# Side-chain replacements in a minibinder for a CobE/GbiG domain

The surface this binder covers is a patchwork of loops, short helices and strands, where nonpolar side chains lie beside charged ones. It belongs to a CobE/GbiG C-terminal domain-containing protein from Pseudomonadota. All structures and binding changes described here are computed predictions, not laboratory observations.

Target sequence: MSLGSRRVALGLGCDRGTPEATIAQAVQEALAAAGLAPEQVAAGASITLKADEVGLLAFAERFGLTLTFYPPEVLATVPVPNPSETVRKYTGTPSVSEAAALLAAGTDMSRLLIEKHKLRGPDGRNATVSIALLP

Starting binder sequence: HEEEEGLSEEGRKEKRKRLLREAFELFFKMEAVGEKIDEQRGKDEEKLRKLEEEFDRLREEFEKVLEEAVKLGDKELRLLMIAMLLILSHYTFF

This is the structural model for those sequences.
């Protein structure tokens, strides 16, 4: 069953210089994995360090997505899943895309539909996408 | 080291100072490796891979220091170190 008319937020991360095409494909794959249509995306977010990434900005413009950029100290306050170790669950191992998605959606990690989808493009540069369900 | 485990106020202050010093030392080492990673993207893939391995090794050391900060119960130090890792994601996204 699809999520119907439920709205989601994207958390986006990328390597320096990642092309728009890599970001777009990562988003398409993440939405497909979650069973979501592009029209269900209400917002996007990333870290202020990526605010000048041409590929990310171009993707947002083409997709019609409002991007919010959060500073590291804000993202650091957001609890996120730590898939690597139980011992690290209390540290909240940082992830830009997960924390950004949760802030943009105004929710917590129980509503994180896609924790982290990563795509490596042909030039070896990566994009990551997290998807959080809006309340 | 028995005094570090005793939870005295002076012991906690000394451990906080040590952890903070270690965190900054590792942060600047990772920053330096990260700058080299940026220079090598799209160039020498074998050199890039070795630099990424070094960055990962340093990150593991940093995370061990972070774990000690968590065990100390120092919320401010913990948040500072998480922000440092997020800043470092600028060089190699993890």
């Amino acid at each position: 069953m699809s999520l119907g008319s439920r709205r989601v937020a994207l958390g986006l991360g990328c390597d320096r210089g990642t092309p728009e095409a890599t970001i777009a494909q990562a988003v398409q794959e993440a939405l497909a994995a979650a069973g979501l249509a592009p029209e269900q995306v209400a917002a996007g977010a990333s870290i202020t360090l990526k605010a000048d990434e041409v590929g990310l900005l171009a993707f947002a413009e083409r997709f019609g997505l409002t991007l919010t950029f959060y500073p590291p100290e804000v993202l650091a306050t957001v609890p996120v899943p730590n898939p690597s170790e139980t011992v690290r669950k209390y540290t909240g191992t940082p992830s830009v895309s997960e924390a950004a998605a949760l802030l943009a959606a105004g929710t917590d990690m129980s509503r994180l539909l896609i924790e982290k989808h990563k795509l490596r493009g042909p030039d070896g540069r990566n994009a990551t996408v997290s998807i959080a369900l809006l309340p | 080291h028995e005094e570090e485990e005793g939870l005295s106020e002076e012991g906690r202050k000394e451990k906080r100072k040590r952890l903070l010093r270690e965190a900054f030392e590792l942060f600047f080492k990772m920053e330096a490796v990260g700058e080299k990673i940026d220079e090598q993207r799209g160039k020498d893939e074998e050199k890039l891979r070795k630099l990424e391995e070094e960055f990962d090794r340093l990150r593991e050391e940093f995370e061990k220091v972070l774990e000690e900060a968590v065990k100390l119960g120092d919320k401010e130090l913990r948040l500072l170190m998480i922000a440092m890792l997020l800043i470092l994601s600028h060089y190699t996204f993890f």

The binder is a helical protein of 94 residues. Its fourth helix lies across the target's Pro72, Ala76 and Pro94, while its tail reaches the target's Gly13, Cys14 and Asp15. Each design makes replacements in the binder and is compared with the parent sequence, meaning the best design so far.

## Design 1: arginine in place of Leu85

Leu85, in the binder's fourth helix, rests against the target's Pro94. What happens when it becomes a long, positively charged arginine?

Prediction: Computed binding goes down sharply, and no reliable pose emerges. A charge is probably a poor partner for the nonpolar proline ring.

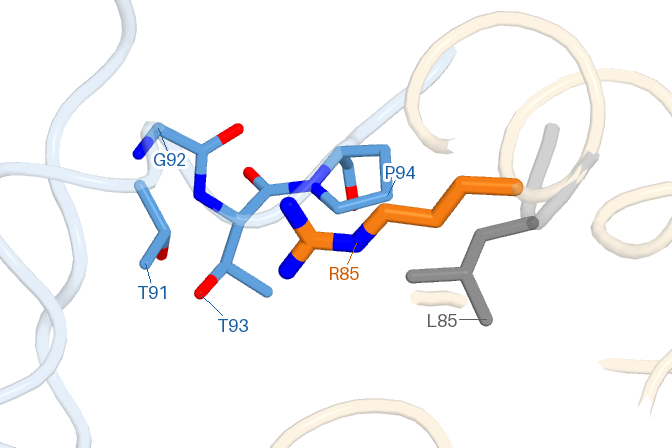
Arginine in place of Leu85, overlaid on the parent's pose near target Thr91, Gly92, Thr93 and Pro94, with the old side chain gray, the new one orange and target residues blue. Throughout, dashed lines are the polar contacts of just the one model drawn; the text goes by what most predictions agree on, which may be fewer bonds.

## Design 2: isoleucine in place of Leu86, asparagine in place of His90

In the same helix, Leu86 nestles among the target's Pro72, Leu75, Ala76, Pro94, Ser95 and Val96, and His90 hydrogen-bonds to the target's Arg16. How do an isomer and a smaller polar residue fare?

Prediction: This design scores below the parent sequence, and its placement is uncertain. Isoleucine's branching may fit badly, or asparagine may fall short of the arginine, but the effects cannot be separated.

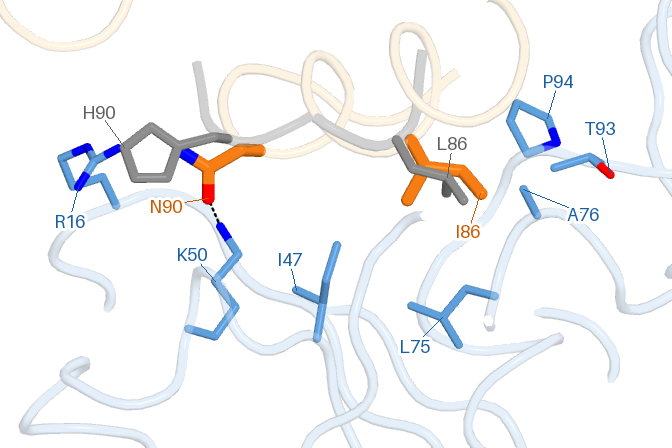
Isoleucine and asparagine in place of Leu86 and His90, with target Arg16, Lys50, Leu75, Ala76 and Pro94.

## Design 3: methionine in place of Leu85, histidine in place of Leu86

Both leucines touch the target's Pro94. What follows if one becomes more flexible and the other more polar?

Prediction: Predicted affinity falls steeply, leaving no trustworthy pose. Histidine in largely nonpolar surroundings is a plausible cause, though methionine may contribute.

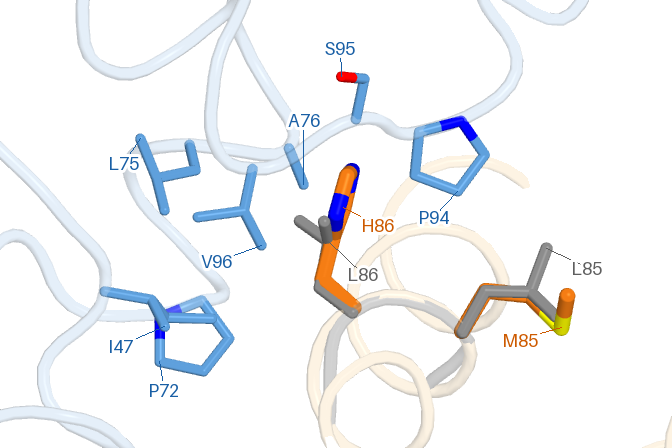
Methionine and histidine in place of Leu85 and Leu86, overlaid on the parent's pose near target Pro72, Leu75, Pro94 and Val96.

## Design 4: tyrosine in place of Phe94

The binder's last residue, Phe94, only grazes the target's Pro94 and Lys116. What does an added hydroxyl do?

Prediction: The modelled interface deteriorates badly, and the binder cannot be placed with confidence. The phenylalanine's faint contacts do not explain so large a change.

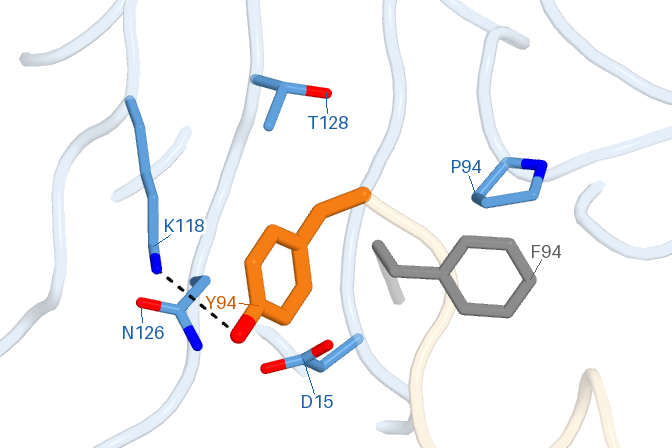
Tyrosine in place of Phe94, with target Asp15, Pro94, Lys118, Asn126 and Thr128.

## Design 5: glutamate in place of Ile82

Ile82, in the fourth helix, sits against the target's Ala76, Thr91 and Pro94. How does an acidic side chain fare there?

Prediction: The modelled interaction gets much weaker, with no dependable pose. Glutamate would probably have to shed water without gaining a positive partner.

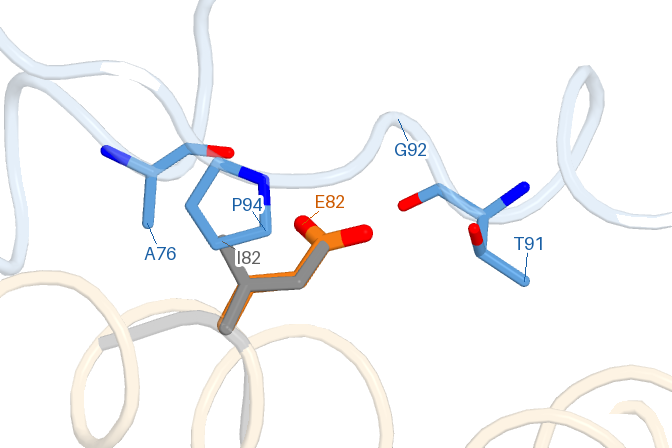
Glutamate in place of Ile82, overlaid on the parent's pose near target Ala76, Thr91, Gly92 and Pro94.

## Design 6: tyrosine in place of Leu85

What if the leucine beside the target's Pro94 gives way to an aromatic ring?

Prediction: Computed binding holds about level, so leucine stays. Tyrosine leans on the target's Val87 instead, apparently trading one nonpolar contact for another.

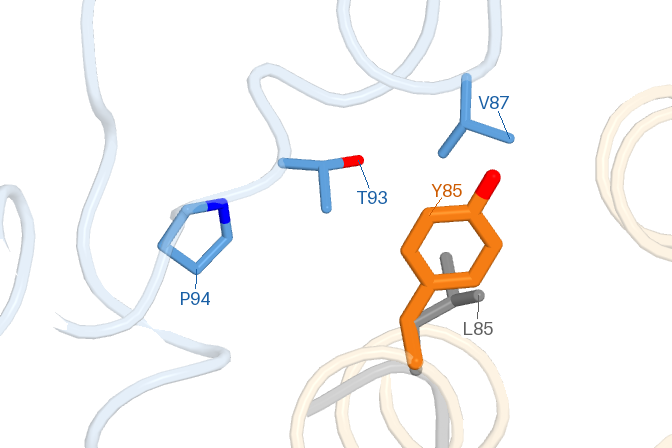
Tyrosine in place of Leu85, with target Val87, Thr93 and Pro94.

## Design 7: isoleucine in place of Leu79, lysine in place of Thr92

Leu79, in the fourth helix, brushes the target's Ala76 and Thr77, while Thr92 in the tail has no consistent partner. What comes of changing both?

Prediction: Predicted affinity rises, and this design becomes the parent sequence. Ile79 settles against the target's Thr77, and Lys92 just reaches the target's Asp15. Closer packing or charge attraction could be responsible, and neither replacement is tested alone.

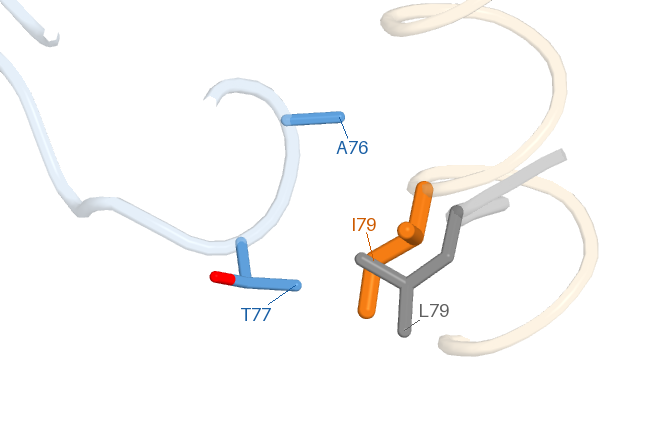
Isoleucine in place of Leu79, with target Ala76 and Thr77.

## Design 8: leucine in place of Glu63

Glu63, in the binder's third helix, forms a salt bridge with the target's Arg88. What is the effect of removing its charge?

Prediction: The design scores roughly level with the parent sequence and is set aside. Leucine lies against the arginine while the binder's Glu60 takes over the salt bridge, which may compensate.

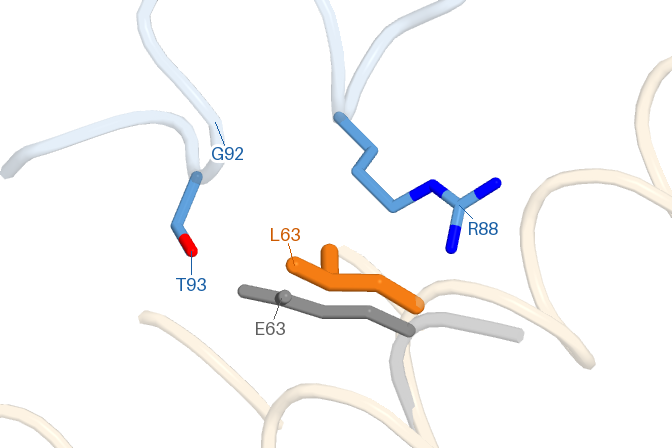
Leucine in place of Glu63, with target Arg88, Gly92 and Thr93.

## Design 9: valine in place of Leu85

In the current parent sequence, Leu85 contacts the target's Thr93. How does a shorter nonpolar residue compare?

Prediction: Computed binding goes down. Valine hardly reaches that threonine, and the binder's Phe93 loses the target's Gly13, although the third helix gains contacts. Together with the arginine and tyrosine results, this suggests that position 85 needs reach without charge.

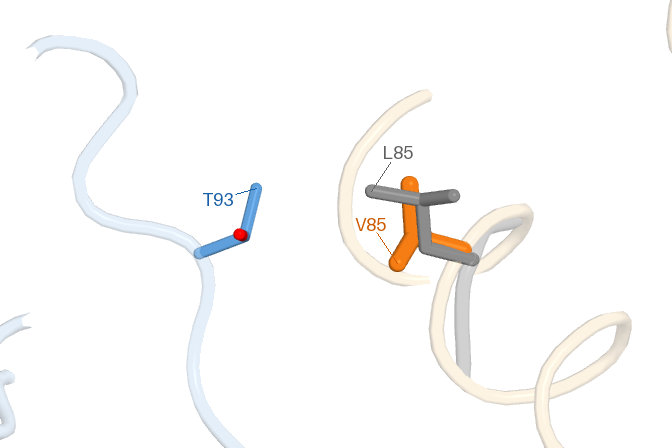
Valine in place of Leu85, with target Thr93.

## Design 10: methionine in place of Glu67, arginine in place of Phe93

Glu67, in the third helix, has no lasting contact. Phe93, in the tail, covers the target's Gly13, Cys14, Asp15 and Thr128, and its backbone hydrogen-bonds to the aspartate. What happens when one loses a charge and the other gains one?

Prediction: Predicted affinity is essentially unchanged, and neither replacement is kept. Met67 meets the target's Tyr90, while Arg93 gives up the old contacts for the target's Lys118. A gain could be masking a loss.

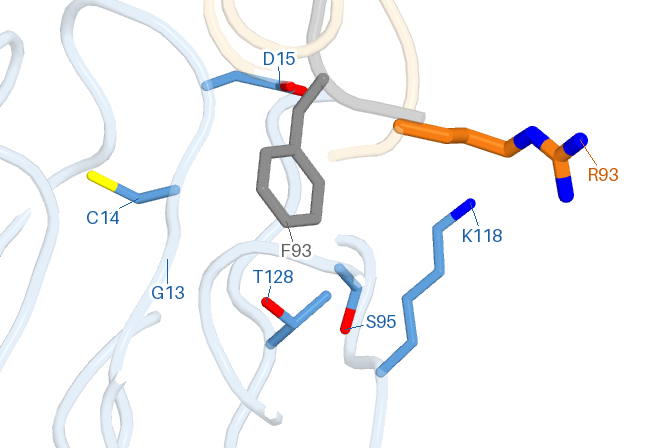
Arginine in place of Phe93, with target Gly13, Cys14, Asp15, Lys118 and Thr128.

## Design 11: asparagine in place of Phe93

How does a small amide compare with the ring that covers the target's Gly13, Cys14, Asp15 and Thr128?

Prediction: The modelled interface improves greatly, making this the new parent sequence. Asn93 keeps the packing on Gly13 through Asp15 and the backbone hydrogen bond. It adds hydrogen bonds to the target's Asn126, Thr128 and Cys14 backbone. A compact amide, able to both donate and accept, seems to satisfy polar groups that the ring could only cover.

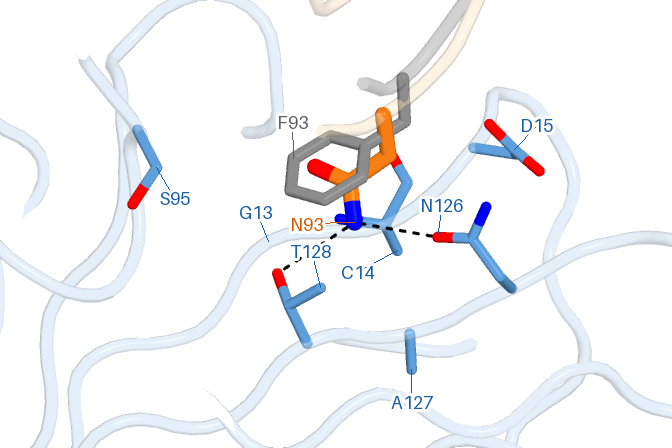
Asparagine in place of Phe93, with target Gly13, Cys14, Asp15, Asn126 and Thr128.

## Design 12: leucine in place of Arg59, glutamate in place of His90

Arg59, in the third helix, skims the target's Thr93. His90 hydrogen-bonds to the target's Arg16, touches its Leu49 and makes a backbone hydrogen bond with its Lys50. How do a nonpolar residue and an acid serve here?

Prediction: The design scores far below the parent sequence. Glu90 forms a salt bridge with the target's Arg16, but Leu59 finds no regular partner, and the binder's Asn93 loses its hold on the target's Gly13 and Cys14 backbone. That disturbance may outweigh the new charge pair, and either replacement could cause it.

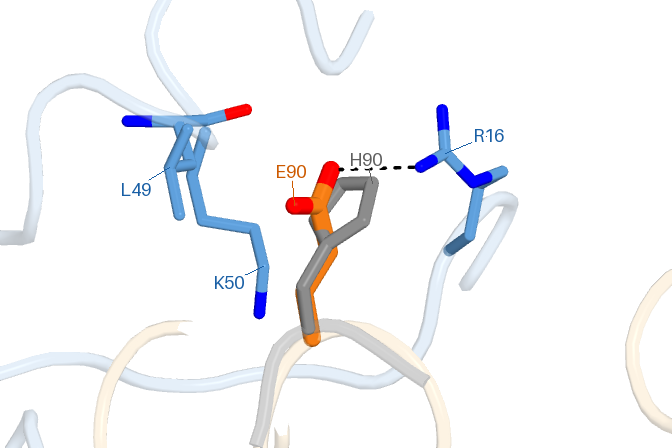
Glutamate in place of His90, with target Arg16, Leu49 and Lys50.

## Design 13: threonine in place of Asn93

The binder's Asn93 hydrogen-bonds to the target's Cys14, Asp15, Asn126 and Thr128. What does another small polar residue do in this spot?

Prediction: The modelled interaction gets weaker. Threonine touches the target's Cys14 and Asn126 and makes backbone hydrogen bonds to its Asp15 and Lys118, but the side-chain bonds vanish. The amide's geometry appears to matter more than polarity alone.

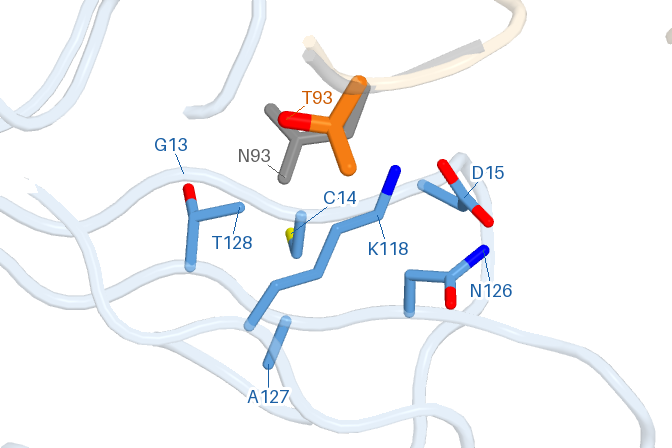
Threonine in place of Asn93, with target Cys14, Asp15, Lys118, Asn126 and Thr128.

## Design 14: phenylalanine in place of Leu66

Leu66, in the third helix, makes glancing contact with the target's Tyr90. What does extra bulk bring?

Prediction: Predicted affinity falls. Phenylalanine finds no steady partner, and the binder's Leu86 loses the target's Pro94. The ring may nudge the helices out of position.

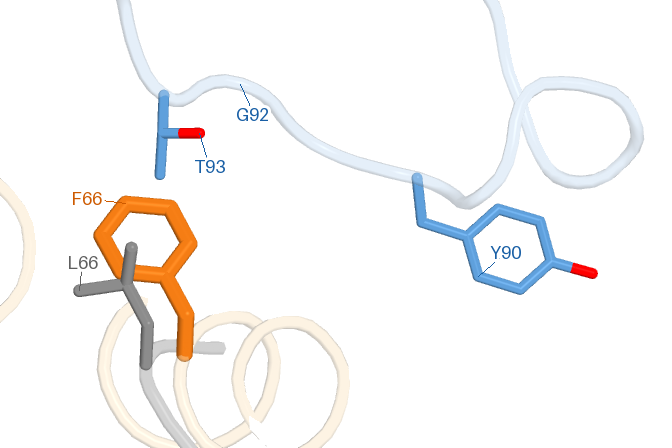
Phenylalanine in place of Leu66, with target Tyr90, Gly92 and Thr93.

## Design 15: leucine in place of Glu67

The binder's Glu67 now lightly touches the target's Tyr90. What happens with a branched hydrocarbon side chain here?

Prediction: Computed binding goes up, and this design becomes the parent sequence. The binder's Leu67 and Leu66 both pack against the target's Thr91, and its Glu63 forms a salt bridge with the target's Arg88. Better seating of the third helix probably outweighs the contacts Leu86 loses with the target's Ser95 and Val96.

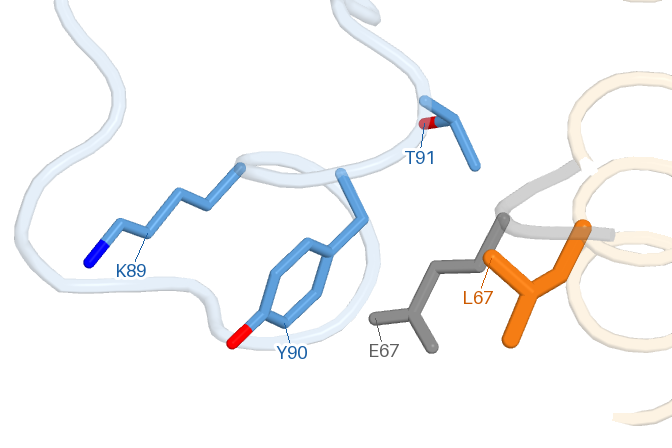
Leucine in place of Glu67, with target Lys89, Tyr90 and Thr91.

## Design 16: proline in place of Glu63

The binder's Glu63 lies against the target's Val87 and pairs with its Arg88. How does a rigid proline fare?

Prediction: The modelled interface deteriorates. Proline touches the target's Thr91, but the binder's Leu67 and Val70 lose that contact. Since leucine was tolerated here earlier, helix distortion is a likelier cause than the missing charge alone.

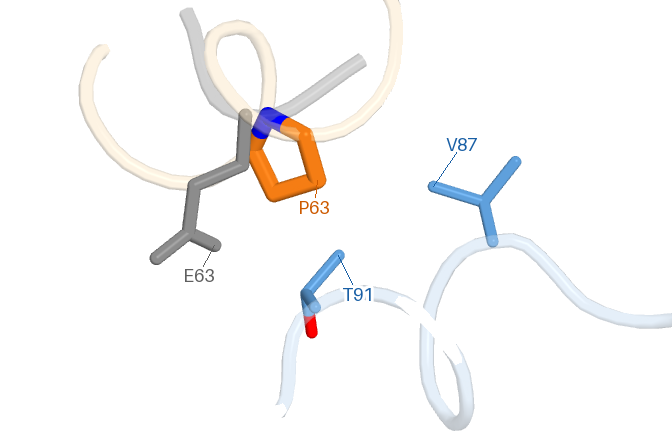
Proline in place of Glu63, with the parent binder overlaid on the new pose near target Val87 and Thr91.

## What the target wants from a binder

Design 15 is the best overall, carrying Leu67, Ile79, Lys92 and Asn93. It scores far above the starting design, and its interface is predicted with confidence.

Final binder sequence: HEEEEGLSEEGRKEKRKRLLREAFELFFKMEAVGEKIDEQRGKDEEKLRKLEEEFDRLREEFEKVLLEAVKLGDKELRILMIAMLLILSHYKNF

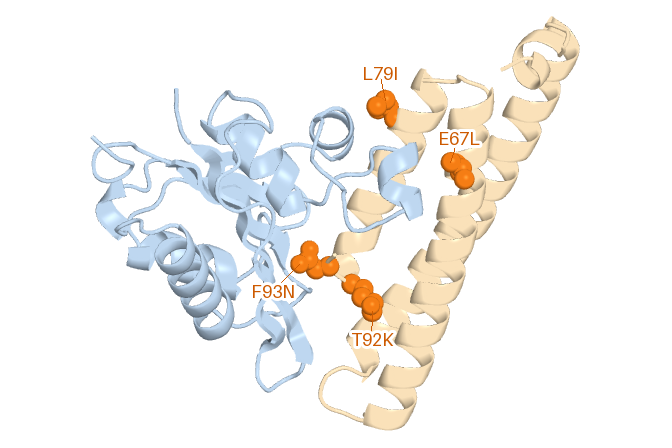
The final complex, with the target pale blue, the binder pale orange and side chains that differ from the start as orange spheres.

The predictions favor a nonpolar face on the fourth helix, where Ile79, Ile82, Leu86 and Ile87 cover the target's Leu49, Pro72, Leu75, Ala76, Thr77 and Pro94. Binder position 85 suits a large, uncharged residue such as leucine or tyrosine. On the third helix, Leu66, Leu67 and Val70 gather around the target's Thr91.

Polar contacts frame this packing. The binder's Asp38 and His90 meet the target's Arg16, its Arg41 pairs with the target's Asp15, and its Glu63 with the target's Arg88. In the tail, the clearest preference is for asparagine at position 93, hydrogen-bonded to the target's Asp15, Asn126 and Thr128.

The predictions argue against glutamate at binder position 82, arginine or valine at 85, phenylalanine at 66, proline at 63 and tyrosine at 94. They also favor keeping Leu86 and His90, though those residues are changed only alongside others.